The target is the CRISPR-associated protein Cas2 from Kushneria: MPLNAYIVTCTVEPETRRFERIERELDRCVSWTALSSTTWLVATEQSAEQLMRQLRLHAENTEAVYVMGMADPMEGYGPQRINRWLNRHVPHGNVVPLRAVRGRDASLSTH

The starting binder is a nanobody, numbered sequentially along its chain: EVQLVESGGGLVQAGGSLRLSCVASGIRLRSMGLAWYRQPPGNERDWVATIRFGTTTYADSVKGRFTVSRDNAKNTLYLQMNSLEPEDTATYYCWDQVFDIWGQGTLVTVSS

Here is the predicted structure of the unmutated complex.
């Protein structure tokens, strides 16, 4: 089944047990990497609605959770960890070039 | 600034024990992936132990002797090392999988 790539972000406080439940749901996705403490990039077979329904169960009424698709154009600058994740999971991300593999056969680590 | 700082390494006799600490600053350690690795002299970095959402896993060479744990209040990851053997001599590193951040390492030397 094809993987969908999403940006997921929330306002749940990181020190709470409900935040840990959100993390558990994200960890069940096929792949993820963290952009910040409360923002992740995820790859999953689920639709945005399906993923949102799982995450929503753990948020209180005053908290926000968003699952957002990625679309062209995309521009970005950041750590290689994030750039490599985007190159692997978002086929049309033209601003996240992995320009040079420094003359060695880089093996992509799956984490 | 985000840092992981290991401490607790040193010289210990075979059969002894050490407790390593990894204190995070600038970030909160997350349950999604925390690990200890070690690099023996002249060798590659080897996985030692992982803790994820309270579940621990260990390399075969350390099972039953090492215990990984964390203290959320102190933002600290621990490695309790018992029944140390000379082959455990290495620089020990903590790793935060979420942000792919390594500590500087702490040297453990086990003498016979």
């Amino acid at each position: 089944m094809p993987l969908n790539a999403y940006i997921v972000t929330c306002t749940v406080e990181p020190e709470t047990r409900r935040f840990e439940r959100i993390e558990r749901e994200l960890d069940r996705c096929v792949s993820w990497t963290a952009l910040s403490s409360t923002t992740w990039l995820v790859a999953t077979e689920q639709s945005a609605e399906q993923l949102m329904r799982q995450l929503r169960l753990h948020a209180e009424n005053t908290e926000a959770v968003y699952v957002m698709g990625m679309a062209d154009p995309m521009e970005g600058y950041g750590p290689q960890r994030i750039n490599r994740w985007l190159n692997r999971h978002v086929p049309h991300g033209n601003v996240v070039p992995l320009r040079a593999v420094r003359g060695r056969d880089a093996s992509l680590s799956t984490h | 600034e985000v840092q992981l700082v290991e401490s607790g390494g040193g010289l210990v006799q075979a059969g002894g024990s050490l407790r390593l600490s990894c204190v995070a600053s600038g970030i909160r350690l997350r349950s999604m992936g925390l690990a200890w690795y070690r690099q023996p002299p002249g060798n590659e970095r080897d996985w030692v132990a992982t803790i994820r959402f309270g579940t621990t896993t260990y390399a075969d060479s350390v099972k039953g002797r090492f215990t990984v744990s964390r203290d959320n209040a102190k933002n600290t990851l621990y490695l309790q090392m018992n029944s140390l053997e000379p082959e455990d001599t290495a620089t020990y590193y903590c790793w935060d999988q979420v942000f792919d951040i390594w500590g500087q390492g702490t040297l453990v030397t086990v003498s016979s």

Every structure, and every gain, loss or tie described here, is computed rather than measured.

## Round 1

Q: What does Val98→Ala do in the binder's CDR3?

A: It is predicted to weaken binding. Both side chains touch target Trp32, and a backbone hydrogen bond to target Arg81 gives way to one with target Ala34. Binder Met32 and Gln97 even gain contacts, so the contacts do not explain the loss. The starting design remains the reference.

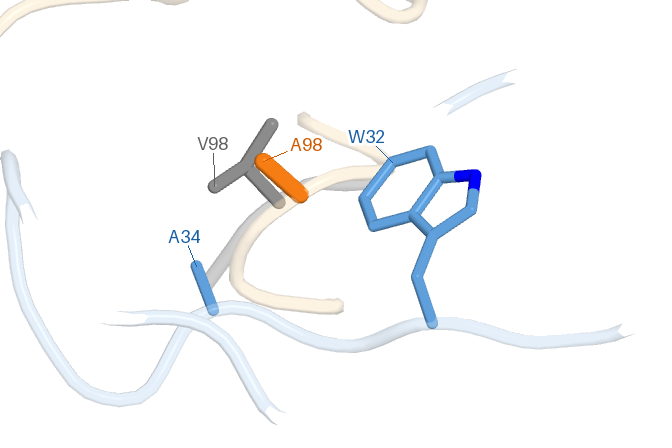
Val98→Ala beside target Trp32 and Ala34, with the old side chain gray, the new one orange and target residues blue. These views use one predicted model apiece and draw its polar contacts as dashes; the text goes by what most predictions agree on, which may be fewer bonds.

## Round 2

Q: How do Arg30→Gln and Ser31→Lys in CDR1 fare with Gln97→Arg and Phe99→Val in CDR3?

A: Predicted binding weakens sharply, and the binder has no reliable placement. The set removes Arg30's salt bridge to target Glu23 and the Phe99 ring that lies against target Ala34 and Ser36, but no single substitution can be blamed.

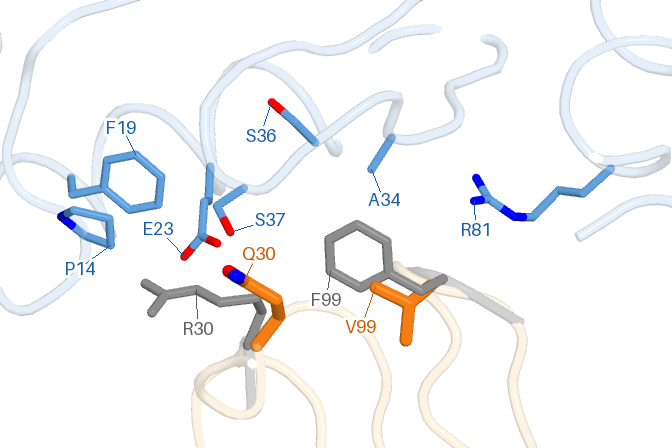
Arg30→Gln and Phe99→Val, overlaid on the earlier pose, near target Glu23, Ala34 and Ser36.

## Round 3

Q: What about Arg30→Ser, Met32→Pro, Gln97→Arg and Val98→Ala?

A: Together they are predicted to strengthen binding, and this design becomes the reference. Where Gln97 had no steady partner, Arg97 forms a salt bridge with target Asp27 and rests against target Trp32. Ala98 hydrogen-bonds through its backbone to Thr33 and Ala34 on a target strand. Pro32 keeps contact with target Glu23 and Trp32, while Ser30 gives up the old salt bridge and only grazes Glu23. Credit belongs to the set for now.

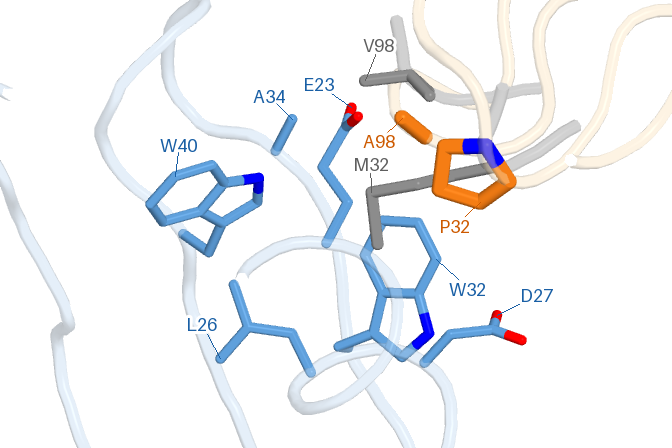
Met32→Pro and Val98→Ala near target Glu23, Trp32 and Ala34.

## Round 4

Q: What follows from Ile27→Thr, Arg28→Tyr, Arg97→Lys and Phe99→Ile?

A: A large weakening is predicted, with no trustworthy pose. Tyrosine cannot reproduce Arg28's salt bridge to Glu15 in a target loop, and lysine keeps the charge at 97 but lacks arginine's flat guanidinium group. Either might matter, as might the lost ring at 99.

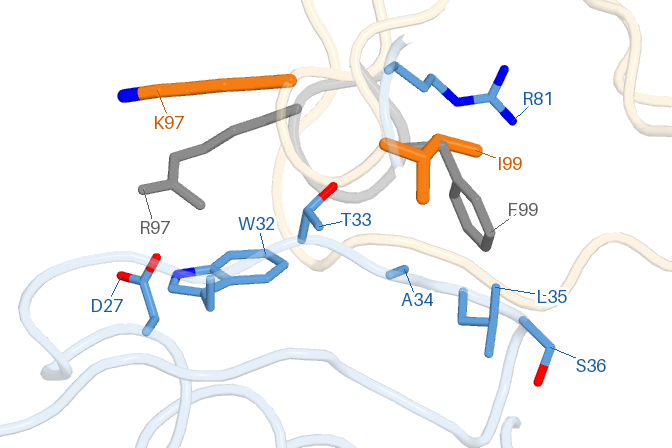
Phe99→Ile and Arg97→Lys on the earlier pose, with target Asp27, Trp32 and Ser36.

## Round 5

Q: How does the binder respond to Arg28→Phe, Arg97→Asn, Ala98→Tyr and, in CDR2, Phe53→Lys?

A: Modelled binding is far weaker, and no dependable complex emerges. Two arginines that paired with target acids disappear, as does the Phe53 ring spanning Glu20, Glu23, Arg24 and Asp27 on a target helix. The effects cannot be separated.

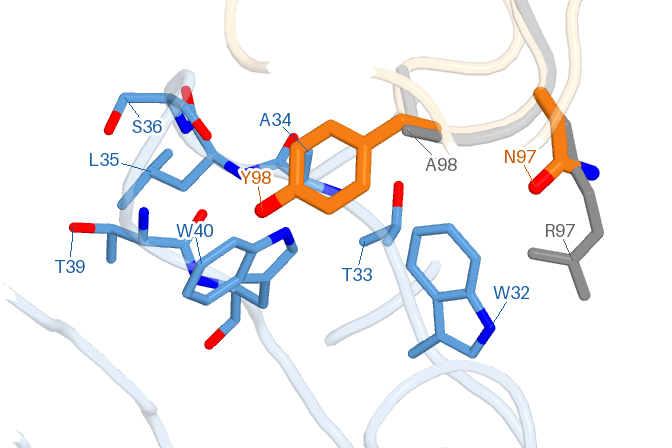
Arg97→Asn and Ala98→Tyr, superimposed on the earlier pose, by target Trp32, Thr33 and Ala34.

## Round 6

Q: What is the effect of Ile27→Val, Ser31→Leu, Arg97→Lys and Asp100→Tyr?

A: The combination is predicted to weaken binding greatly, leaving the pose uncertain. Leucine lacks the hydroxyl with which Ser31 hydrogen-bonds to target Glu23. Lys97 recurs from round 4, but is again not tested alone.

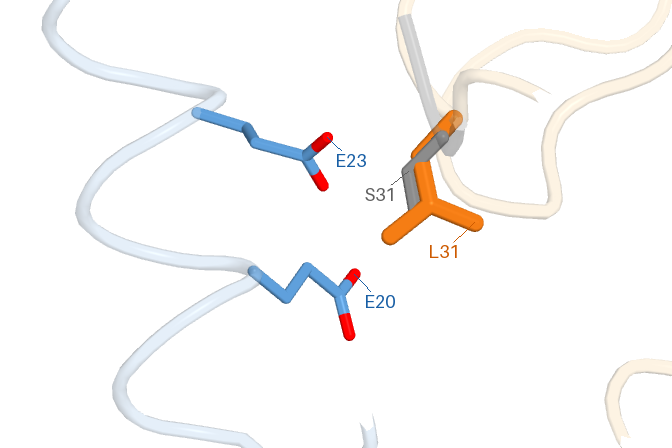
Ser31→Leu beside target Glu20 and Glu23.

## Round 7

Q: What does Arg97→Pro do by itself?

A: It is predicted to weaken binding severely, and the binder finds no settled position. Proline has neither the charge to pair with target Asp27 nor arginine's reach along target Trp32. It may also distort the CDR3 backbone.

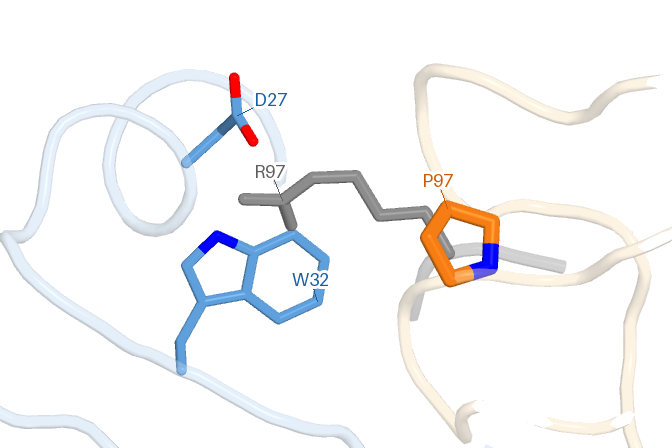
Arg97→Pro, placed on the earlier pose, with target Asp27 and Trp32.

## Round 8

Q: How do Ser30→Arg, Ser31→Gly, Pro32→Met and Arg97→Gln perform?

A: Predicted binding falls steeply, with no credible pose. Three substitutions restore starting residues, so this is the round 1 variant plus Gly31. That variant still had a defined interface, which suggests that Ser31's hydroxyl or its less flexible backbone helps in that setting.

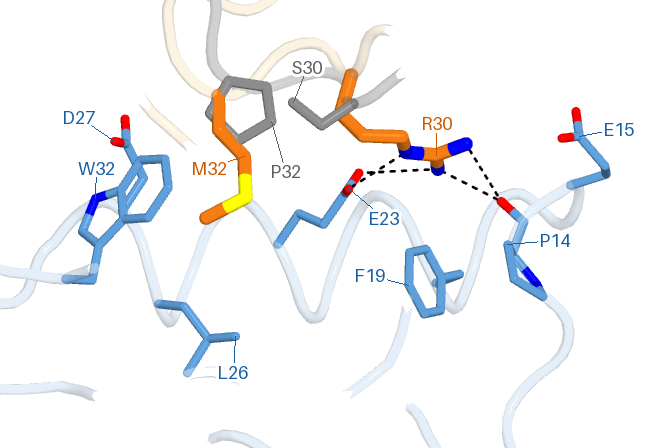
Pro32→Met and Ser30→Arg near target Phe19, Glu23 and Trp32.

## Round 9

Q: What does Ala98→Gln change?

A: The prediction is weaker binding. Gln98 touches target Trp32 and Ala34 but loses the backbone hydrogen bonds to target Thr33 and Ala34. A side chain longer than alanine or valine may hold CDR3 away from the strand.

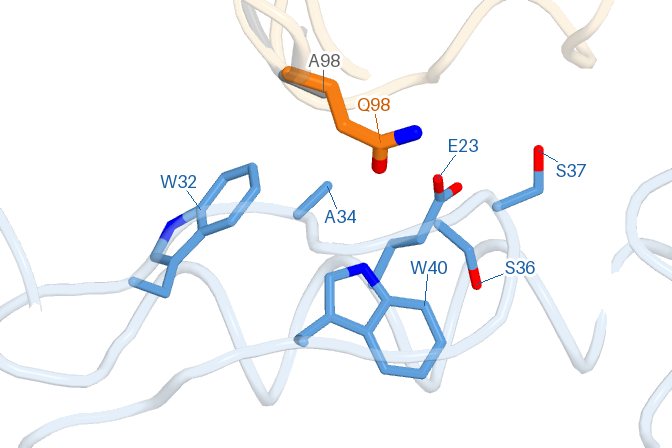
Ala98→Gln by target Trp32 and Ala34, with the old binder overlaid on the new pose.

## Round 10

Q: What happens with Arg97→Gln alone?

A: Binding is predicted to weaken. Neutral, shorter glutamine keeps neither the salt bridge to target Asp27 nor the contact with target Trp32, and the pose shifts. This reversal shows that Arg97 contributes to the reference's predicted advantage.

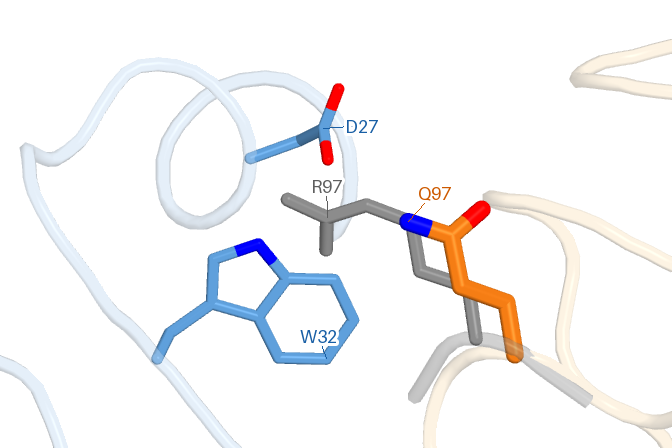
Arg97→Gln with target Asp27 and Trp32.

## Round 11

Q: What does Phe53→Tyr do in CDR2?

A: The added hydroxyl is predicted to weaken binding. Tyr53 stays against the target helix and gains hydrogen bonds to Asp27 and the Glu23 backbone there, but binder Arg97 loses its salt bridge to Asp27. The new bonds may not repay the cost of desolvating a hydroxyl and disturbing its neighbours.

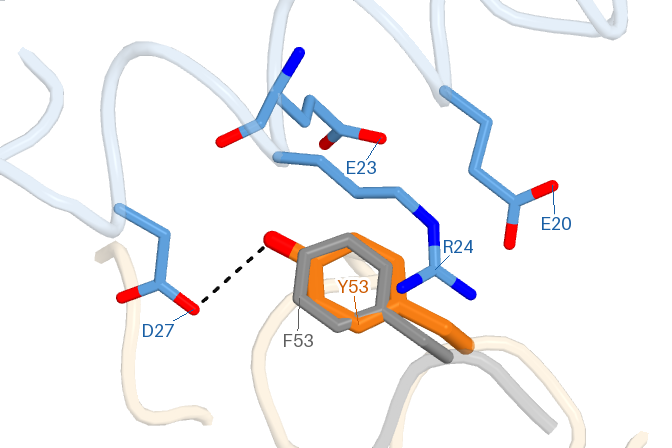
Phe53→Tyr against target Glu20, Glu23, Arg24 and Asp27.

## Round 12

Q: What comes of Leu34→Gln in CDR1?

A: It is predicted to strengthen binding, giving a new reference. Neither residue makes steady contact with the target, so the effect is presumably indirect, perhaps through loop positioning. Binder Arg97 now hydrogen-bonds to the backbone of target Trp32, and its Asp27 salt bridge is no longer a steady feature. Binder Phe99 gains side-chain contact with target Arg81, while binder Ser31 trades its hydrogen bonds to target Glu23 for contact with Glu20.

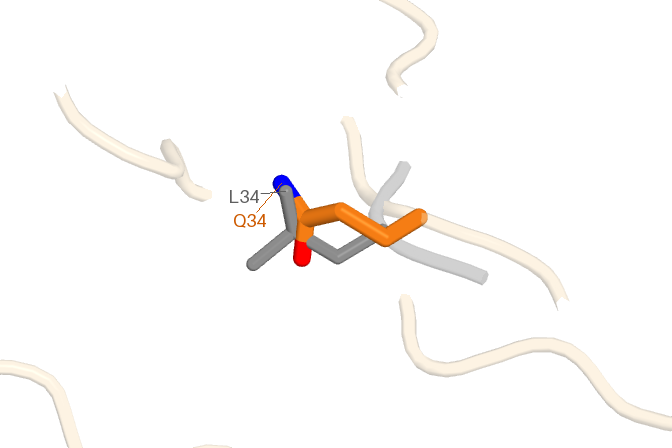
Leu34→Gln, with no target residue near enough to be drawn.

## Round 13

Q: How does Arg52→Lys fare in CDR2?

A: Predicted binding is essentially unchanged. Lysine preserves the salt bridge with target Asp27, suggesting that either positive group serves here. The reference keeps Arg52.

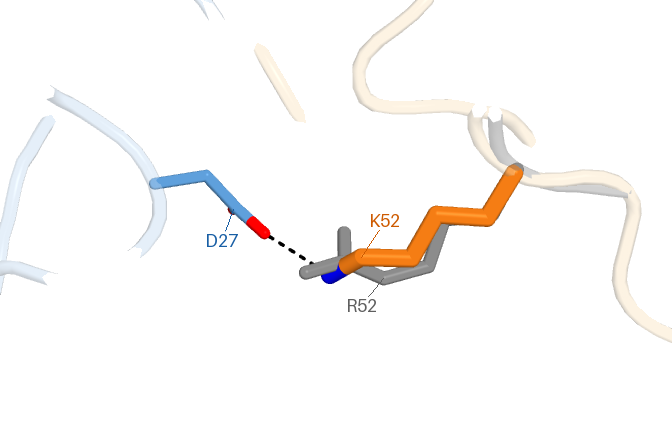
Arg52→Lys with target Asp27, the old binder superimposed on the new pose.

## Round 14

Q: What results from Arg28→Lys, Pro32→Met, Gln34→Leu and Arg97→Gln?

A: These four are predicted to weaken binding. Lys28 retains the salt bridge to target Glu15, and Met32 extends to target Leu26 and Asp27. However, Gln97 loses hold of target Trp32, and binder Ala98 loses its hydrogen bond to target Thr33. Undoing Arg97 and Gln34, each favored individually, plausibly outweighs the added contacts.

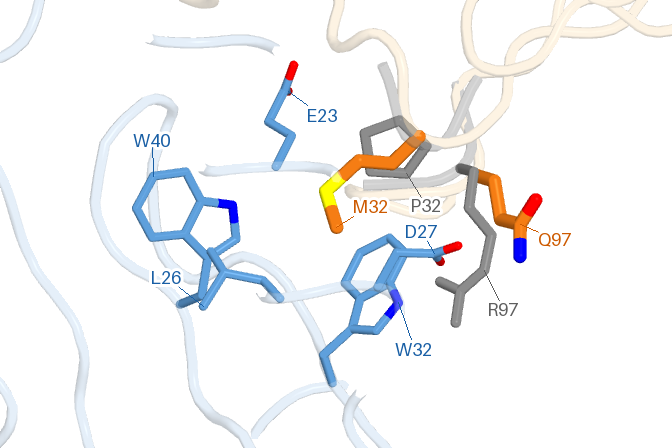
Pro32→Met and Arg97→Gln near target Leu26, Asp27 and Trp32, with the old binder on the new pose.

## Round 15

Q: What do Arg28→Ala, Ala98→Tyr, Phe99→Ile and Asp100→His do?

A: Much weaker binding is predicted, without a reliable pose. Ala28 cannot pair with target Glu15, Tyr98 may crowd the target strand, and Ile99 offers no ring to target Arg81. Any of these could contribute.

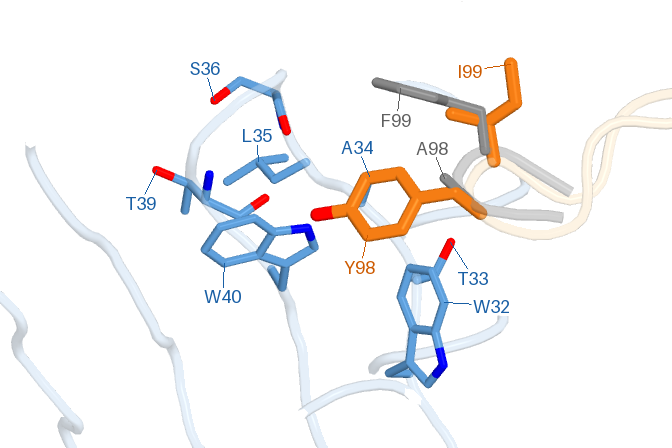
Ala98→Tyr and Phe99→Ile, overlaid on the earlier pose, along target Trp32, Ala34 and Ser36.

## Round 16

Q: What is the effect of Pro32→Thr in CDR1?

A: Binding is expected to weaken. Threonine touches the same target residues, Glu23 and Trp32, so the contacts offer no explanation. Proline may help by stiffening the loop.

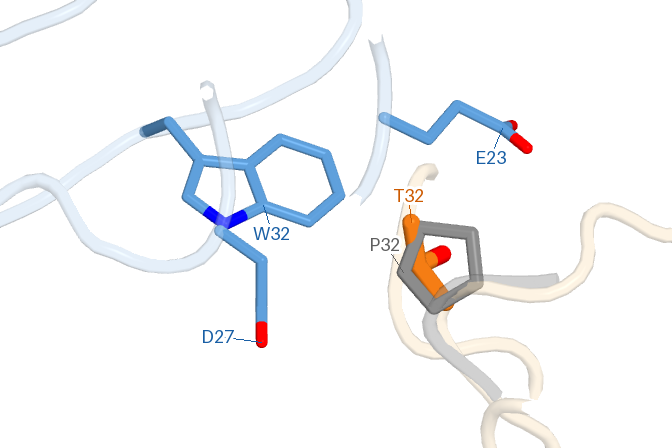
Pro32→Thr near target Glu23 and Trp32.

## Round 17

Q: How do Ser31→Arg, Arg97→Phe, Phe99→Met and Ile101→Asp fare?

A: They are predicted to weaken binding drastically, and the placement becomes unreliable. The set puts a long side chain where Ser31 meets target Glu20, removes Arg97's hydrogen-bonding group and replaces the ring at 99. Their separate shares are unknown.

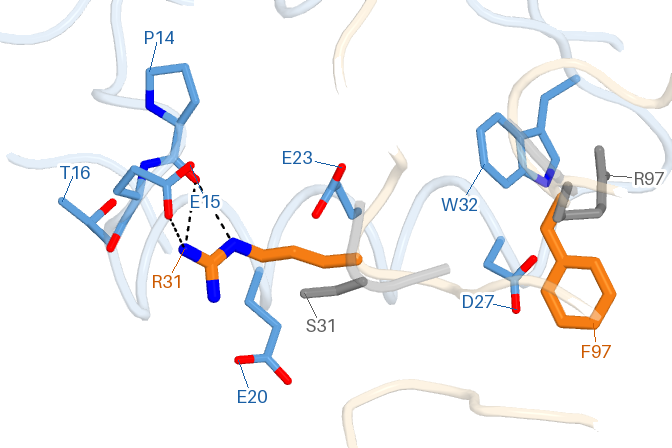
Ser31→Arg and Arg97→Phe near target Glu20, Glu23 and Trp32.

## Round 18

Q: What does Arg97→Gln do with Gln34 in place?

A: The predicted weakening is large. Gln97 only brushes target Asp27 and Trp32, losing the hydrogen bond to the latter's backbone. The penalty exceeds those of rounds 10 and 14, both with Leu34, so arginine's value appears to depend on the surrounding binder residues.

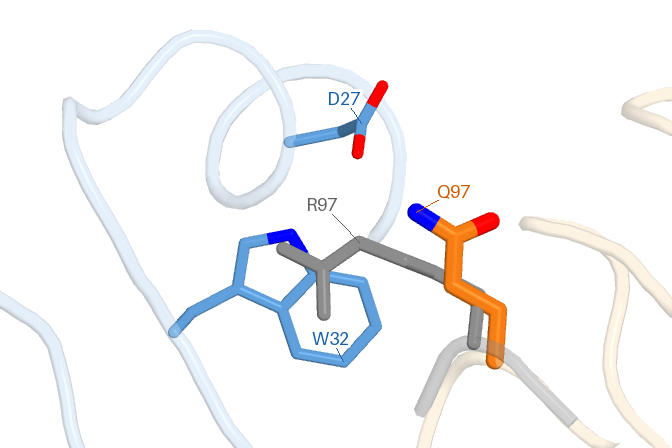
Arg97→Gln beside target Asp27 and Trp32.

## Round 19

Q: What about Arg97→Phe on its own?

A: This is predicted to weaken binding greatly, and no convincing pose remains. A phenyl ring could in principle stack with target Trp32, but it cannot donate a hydrogen bond to that residue's backbone. The site seems to need arginine's combination of reach and polarity.

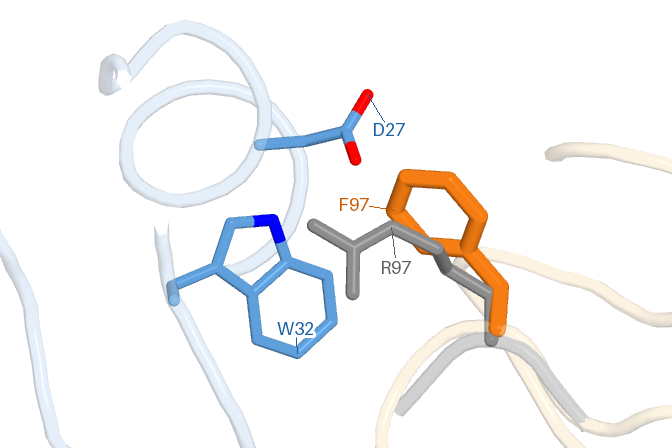
Arg97→Phe, superimposed on the earlier pose, with target Asp27 and Trp32.

## What the target favors

The best design comes from round 12 and carries Arg30→Ser, Met32→Pro, Leu34→Gln, Gln97→Arg and Val98→Ala. It is predicted to bind far more strongly than the start, with a confidently modelled interface.

Its sequence is: EVQLVESGGGLVQAGGSLRLSCVASGIRLSSPGQAWYRQPPGNERDWVATIRFGTTTYADSVKGRFTVSRDNAKNTLYLQMNSLEPEDTATYYCWDRAFDIWGQGTLVTVSS

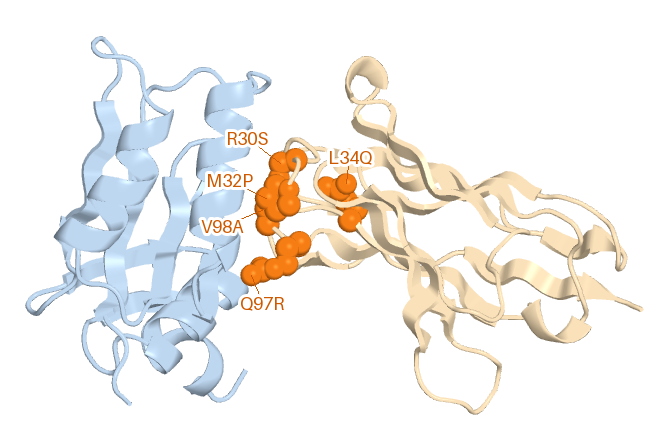
The final complex, with the target pale blue, the binder pale orange and side chains that differ from the start as orange spheres.

Along the target's Trp32–Ser36 strand, the predictions most clearly favor arginine at binder position 97, lying against Trp32 and hydrogen-bonding to its backbone. Beside it they favor a short residue at 98 that permits backbone hydrogen bonds, although alanine helps only as part of a set and loses to valine in the starting design. Binder Phe99 covers target Ala34, Ser36 and Arg81, but is never replaced alone.

At the target's acidic helix, the predictions favor phenylalanine at binder position 53, proline at 32, and arginine or lysine at 52 opposite target Asp27. Binder Ser31 and the salt bridge from binder Arg28 to target Glu15 are worth keeping on less direct evidence. Away from the contact surface, glutamine is preferred to leucine at binder position 34.

The predictions disfavor glutamine, proline or phenylalanine at 97, glutamine at 98, threonine at 32 and tyrosine at 53, even though that tyrosine adds hydrogen bonds.